Target, regulatory protein RecX from Advenella (possibly a single domain): MLLRLRKPMSDFSQEQGRRGPGRSLLARGISYLSRREHSEYELRKKLAPYAESSDELDAVMFRLKKENWQSDSRFLQATANVTAQKWGTARIAAKLRQHQLCDEQVNATLQSLQGSEQERAKAVWEKKFKGQGYTTPQEYAKQARFLLGRGFSPDIVRKVIRSASDGFASDDSASDGFASDNSPYDG

Starting design, a 64-residue minibinder: MSRRERRRLERRLRREARALTPILVREARRFAGEDAALISSSTIRRAARRRATQEVYFEAARRQ

This is the structural model for those sequences.
Amino acid sequence: MLLRLRKPMSDFSQEQGRRGPGRSLLARGISYLSRREHSEYELRKKLAPYAESSDELDAVMFRLKKENWQSDSRFLQATANVTAQKWGTARIAAKLRQHQLCDEQVNATLQSLQGSEQERAKAVWEKKFKGQGYTTPQEYAKQARFLLGRGFSPDIVRKVIRSASDGFASDDSASDGFASDNSPYDG
Amino acid sequence: MSRRERRRLERRLRREARALTPILVREARRFAGEDAALISSSTIRRAARRRATQEVYFEAARRQ
């Protein structure tokens, strides 16, 4: 307080009233959550550079969780819903793995996503390729590379591409190996 | 569920989320306390709307 007596009275007052936007950990936390759901892990990582101590960060995180402004369950569901529209279960699992979520909740979500993966892969395929199946091995490889890059399993990728092209592939291949069978009409 | 039933459910859930939002705005300001002055009103409303929407949809999903 002795140094305060020279000029610091304004500094002392400013200390009480100097909390501007972005200086409060709580205010920063609410601002992040206003844009999208966050996992506890992700939000801690974003707030840590601005925390004066780990105790301050823990207290803010506790308050955000207690009052339900941050929820790992909501983050998990929101992320799964958005990513499932474009991505296979493996890519979604990799994204979720970065967030130190409860294993039981993640596994339940991944199991549900696995059950719909073929339908989702077919929808993604139809949107990208407009329902046009392959007629050459190069086209098959292009379609497979795209779906594999989205994280769909190899078995699902093969099923989606081959089932979408059964009519085309059967017609193309019959002239070489099956000229003697008449088999195209037997199915 | 039919397409008509799904649209009707979605309209109901959006209505519930709109009704919940002002309640959560007040809760966010109470929760922030003195820090509320550090957060713009639009940020508080956005946080409240997002949480209201997610809570309503999660509750609907649990009921089926």
């Amino acid at each position: 307080m002795l140094l305060r007596l020279r000029k610091p009275m304004s500094d002392f007052s400013q200390e009480q009233g100097r909390r501007g936007p972005g200086r409060s950990l709580l205010a920063r936390g609410i601002s992040y959550l206003s844009r999208r759901e966050h996992s506890e892990y992700e939000l801690r990582k974003k707030l840590a550079p601005y925390a004066e101590s780990s105790d301050e960060l823990d207290a803010v995180m506790f308050r955000l969780k207690k009052e339900n402004w941050q929820s790992d369950s909501r983050f998990l569901q929101a992320t799964a819903n958005v990513t499932a529209q474009k991505w296979g279960t493996a890519r979604i699992a990799a994204k979720l793995r970065q967030h130190q979520l409860c294993d039981e909740q993640v596994n339940a979500t991944l199991q549900s996503l696995q059950g719909s993966e073929q339908e989702r892969a077919k929808a993604v395929w139809e949107k990208k390729f407009k329902g046009q199946g392959y007629t050459t091995p190069q086209e098959y490889a292009k379609q497979a590379r795209f779906l594999l890059g989205r994280g769909f399993s190899p078995d699902i990728v093969r099923k989606v591409i081959r089932s979408a092209s059964d009519g085309f592939a059967s017609d193309d291949s019959a002239s070489d190996g099956f000229a003697s069978d008449n088999s195209p009409y037997d199915g | 569920m039919s397409r008509r039933e799904r649209r009707r459910l979605e309209r109901r859930l959006r209505r519930e989320a709109r009704a919940l939002t002002p309640i959560l705005v007040r809760e966010a300001r109470r929760f922030a306390g003195e820090d509320a002055a550090l957060i713009s009103s639009s940020t508080i409303r956005r946080a409240a709307r997002r949480r209201a929407t997610q809570e309503v949809y999660f509750e609907a999903a649990r009921r089926q």

The site is largely helical. Target residues L26, A27, I30, L64 and W69 offer a nonpolar surface, met by binder A28 and F31 in helix 1 and I39 in a loop. Binder helix 2 reaches target R19, G20 and S24, while helix 3 crosses a more polar region that includes target S34, R36, E37, N68 and Q77.

All structures and effects on binding here are computed predictions, presumably reasonable guesses, rather than measurements. Each design alters the running best, which at first is the starting design.

## Design 1: I39W

Q: Is my colleague right that I39W is predicted to bind more poorly than the running best?

A: Yes, far more poorly. In the binder's loop, I39 rests against target A27 and I30. Tryptophan reaches the same residues, but the binder shifts position, suggesting that the large ring does not fit the original arrangement. I39 stays.

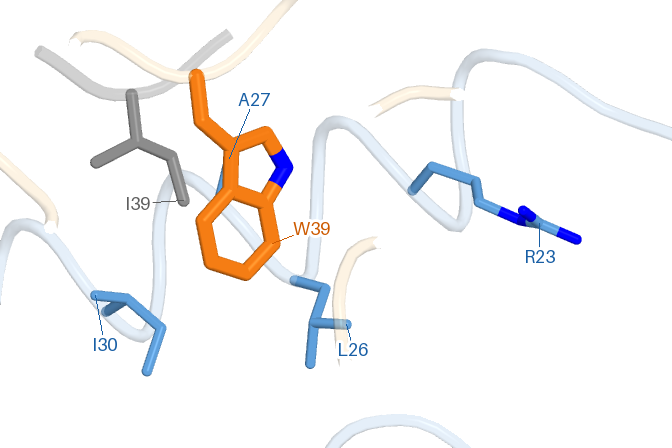
I39W with target R23, L26, A27 and I30, showing the old side chain in gray, the new one in orange and target residues in blue. Dashes in these pictures mark polar contacts in a single prediction; the text goes by what most predictions agree on, which may be fewer bonds.

## Design 2: R51K

Q: So if I introduce R51K, does predicted binding go down?

A: Yes, it drops. In binder helix 3, both residues hydrogen-bond to the backbone of target E67 and lie against N68 and W69. Lysine even avoids arginine's close approach to the like-charged target R74, so the contacts do not explain the loss. R51 stays.

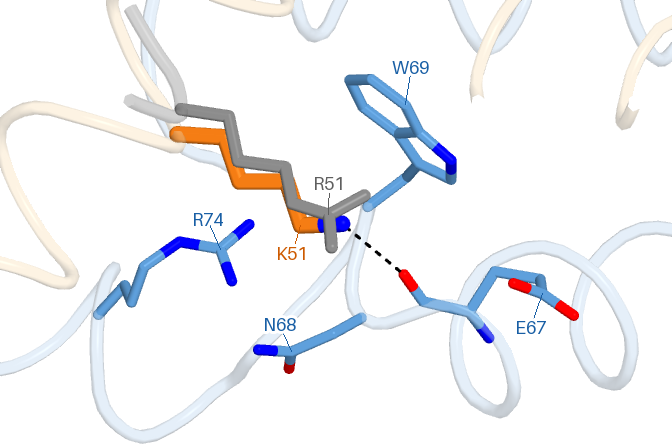
R51K with target E67, N68, W69 and R74.

## Design 3: F58R

Q: Could you tell me whether F58R improves predicted affinity?

A: No, predicted affinity drops. F58, in binder helix 3, lies against target Q77. Arginine loses that contact and only grazes target R74. A flat ring probably covers this surface better than a flexible, positive side chain near another arginine. F58 stays.

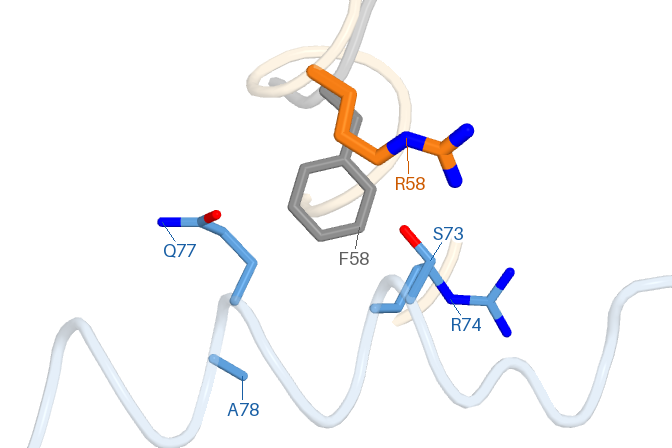
F58R with target S73, R74, Q77 and A78.

## Design 4: F31V

Q: What does F31V do to binding?

A: It greatly weakens predicted binding. F31, in binder helix 1, nestles among target L26, I30, R63, L64, E67 and W69, with a backbone hydrogen bond to R63. Valine retains only E67 and W69. The binder also moves, and its E55 loses a hydrogen bond to target N68. Valine appears too short to fill this pocket, and F31 stays.

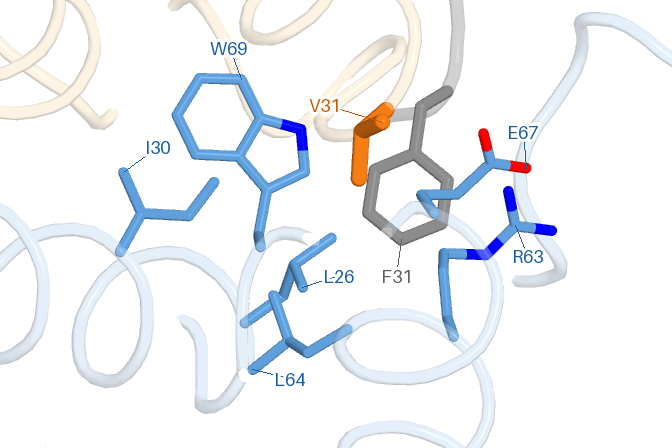
F31V with target L26, I30, R63, L64, E67 and W69.

## Design 5: A28L

Q: My colleague expects A28L to bind more poorly than the running best. Is that so?

A: No, it is predicted to bind more strongly. A28, in binder helix 1, touches target W69. Leucine keeps that contact and extends to target I30, plausibly burying more of the nonpolar surface. A28L is carried forward in the new running best.

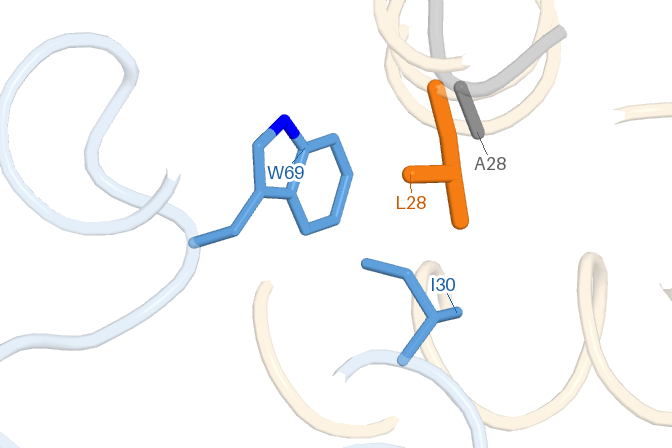
A28L with target I30 and W69.

## Design 6: L28S

Q: If I now introduce L28S, does predicted binding go down?

A: Yes, it drops sharply. Binder L28 sits against target I30 and W69, but with serine the binder cannot be placed reliably, so its new contacts are unknown. A small polar group presumably suits this greasy patch poorly. L28 stays.

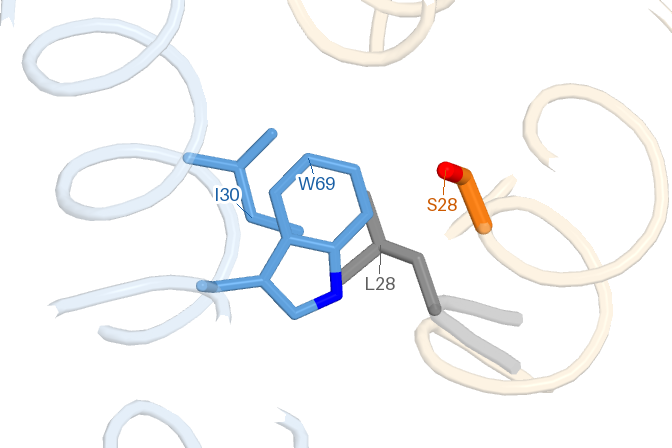
L28S with target I30 and W69.

## Design 7: R46G

Q: Would you tell me whether R46G improves affinity?

A: No, modelled affinity is about steady. In the running best, R46 of helix 3 touches and hydrogen-bonds to target S34. Glycine hardly reaches S34, while binder T43 gains contact with target I30. Either the arginine contributes little or the new contact offsets its loss. The change is not kept.

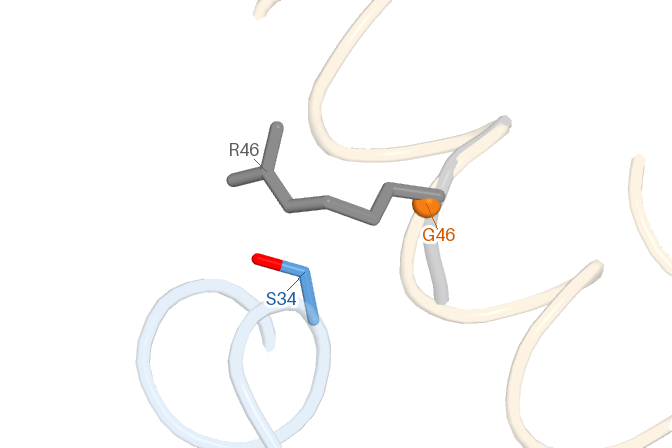
R46G with target S34, the old binder overlaid on the new pose.

## Design 8: T53V

Q: What does T53V do to binding?

A: Nothing notable; predicted binding holds steady. Neither threonine nor valine makes a consistent target contact from this spot in binder helix 3, which may be why trading a hydroxyl for a methyl matters so little. T53 stays.

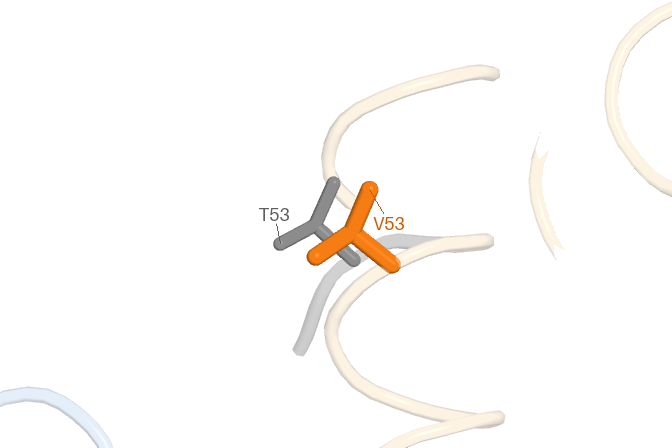
T53V, with no target residue near enough to draw.

## Design 9: R46L

Q: Is it true, as my colleague thinks, that R46L binds more poorly than the running best?

A: No, predicted binding is comparable. Leucine still leans on target S34 but cannot form the hydrogen bond that binder R46 makes there. That bond seems dispensable, perhaps because water is an equally good partner for the serine. R46 stays.

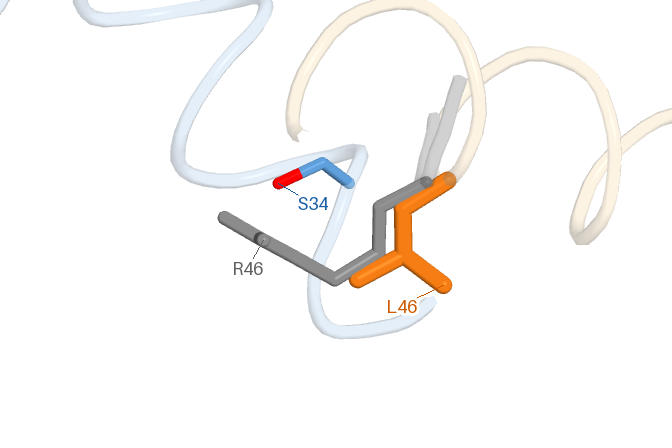
R46L with target S34.

## Design 10: R50K

Q: So if I introduce R50K, does binding go down?

A: No, it is expected to hold steady. R50, in binder helix 3, hydrogen-bonds to the backbone of target S34 and R35 and lies along R35 and R36. Lysine touches S34, R35 and R36 without those bonds, suggesting they bring little net benefit. The change is not kept.

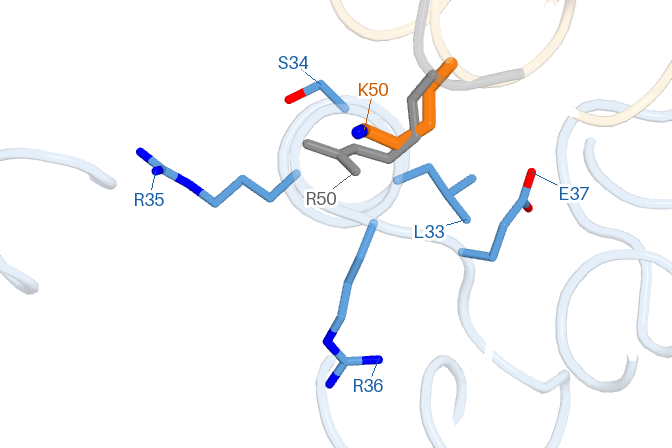
R50K with target L33, S34, R35, R36 and E37.

## Design 11: F31Y

Q: I'd be obliged if you could tell me whether F31Y improves affinity.

A: No, computed affinity drops. The binder's tyrosine keeps contact with target L26, R63, E67 and W69 and adds hydrogen bonds to the backbone of R63 and L64. However, it loses phenylalanine's packing against I30 and L64. The new bonds apparently do not repay the lost packing and the cost of burying a hydroxyl. F31 stays.

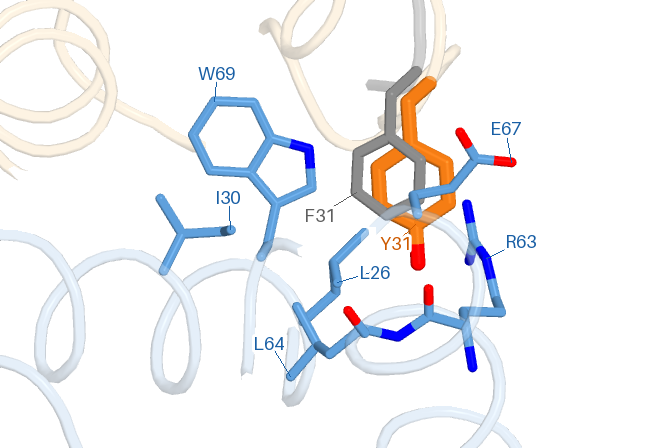
F31Y with target L26, I30, R63, L64, E67 and W69.

## Design 12: D35Y

Q: What does D35Y do to binding?

A: It weakens predicted binding by a wide margin. D35, in binder helix 2, hydrogen-bonds to target S24 and touches L26. Tyrosine gives these up and rests on target R23 instead. The short carboxylate seems well placed to accept a bond from serine, in a way the bulky ring cannot match. D35 stays.

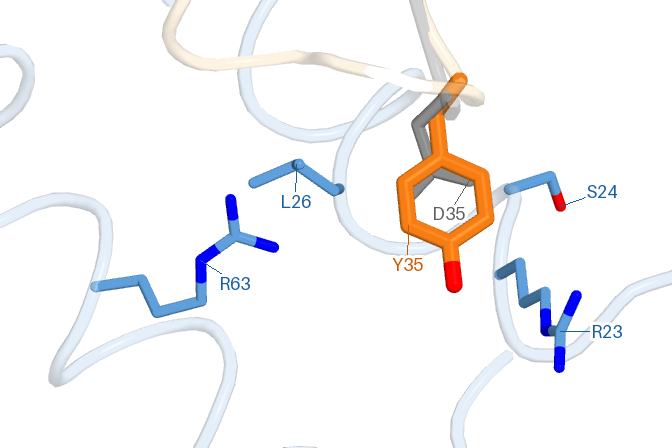
D35Y with target R23, S24, L26 and R63.

## Design 13: R46T

Q: My colleague thinks R46T binds more poorly than the running best. What is your opinion?

A: Predicted binding is comparable. Threonine touches target S34 without the hydrogen bond made by binder R46. Together with glycine and leucine, this suggests that the position needs neither length nor charge. R46 stays.

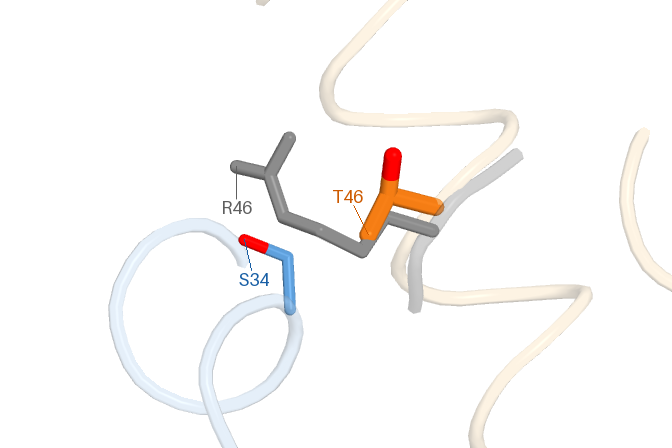
R46T with target S34.

## Design 14: I39L

Q: If I introduce I39L, does predicted binding go down?

A: No, it holds about steady. Leucine preserves the binder loop's contacts with target A27 and I30. Elsewhere, binder L38 gains contact with target S24 and A27, and binder R46 bonds to the backbone of target S34, with no clear benefit. Unlike tryptophan, leucine matches isoleucine in size, which probably explains the tolerance. I39 stays.

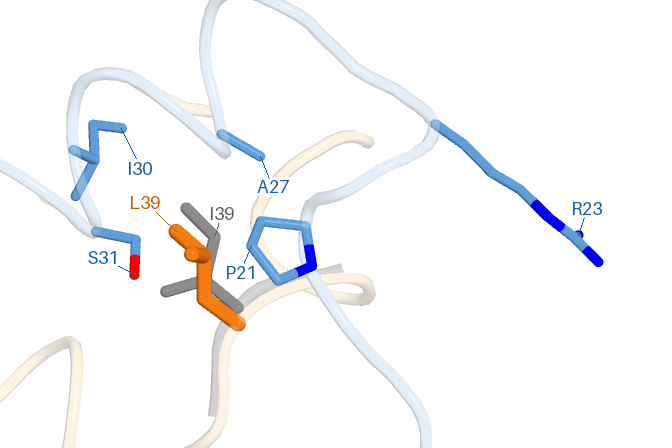
I39L with target P21, R23, A27, I30 and S31.

## Design 15: R50V

Q: Could you tell me whether R50V improves affinity?

A: Yes, predicted affinity improves. Valine gives up binder R50's hydrogen bonds to the backbone of target S34 and R35 and settles against R36 and E37. Removing a positive charge beside target R35 and R36 may help, as may the compact nonpolar shape. Both ideas fit the lack of gain with lysine, which remains long and charged. R50V is carried forward.

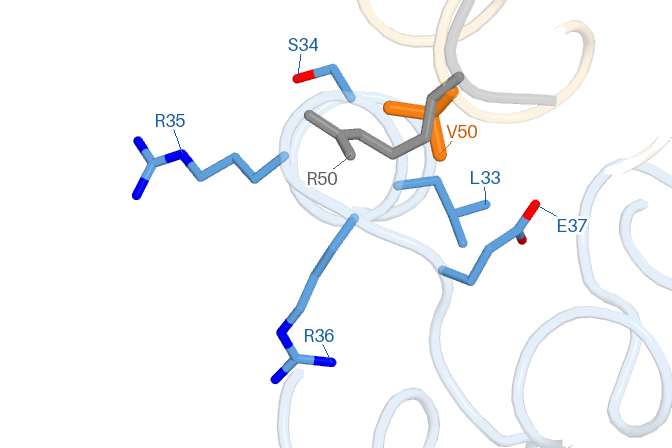
R50V with target L33, S34, R35, R36 and E37.

## What this target wants

The overall best is A28L+R50V, predicted to bind far better than the starting design, with a confidently modelled interface.

Final sequence: MSRRERRRLERRLRREARALTPILVRELRRFAGEDAALISSSTIRRAARVRATQEVYFEAARRQ

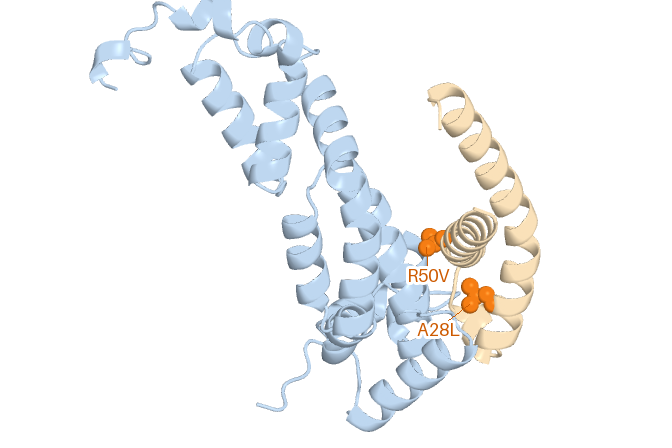
The whole final complex, with the target in pale blue, the binder in pale orange and the side chains changed by A28L+R50V as orange spheres.

The predictions favor well-fitted nonpolar side chains around target I30 and W69. At binder position 31, phenylalanine is preferred to tyrosine and strongly preferred to valine. At 28, leucine does better than alanine and far better than serine. At 39, isoleucine or leucine serves, while the bulk of tryptophan is best avoided.

Around that core, the predictions favor keeping binder D35 against target S24, binder R51 by target E67, N68 and W69, and binder F58 on target Q77, although each was compared with only one alternative. Binder position 46 tolerates varied side chains, and 53 accepts threonine or valine.

Beside target R36 and E37, the predictions favor a compact, uncharged valine at binder position 50 over arginine or lysine. They give little reason to chase hydrogen bonds at the expense of fit: predicted binding falls when tyrosine adds them at binder position 31, and rises when valine gives them up at 50.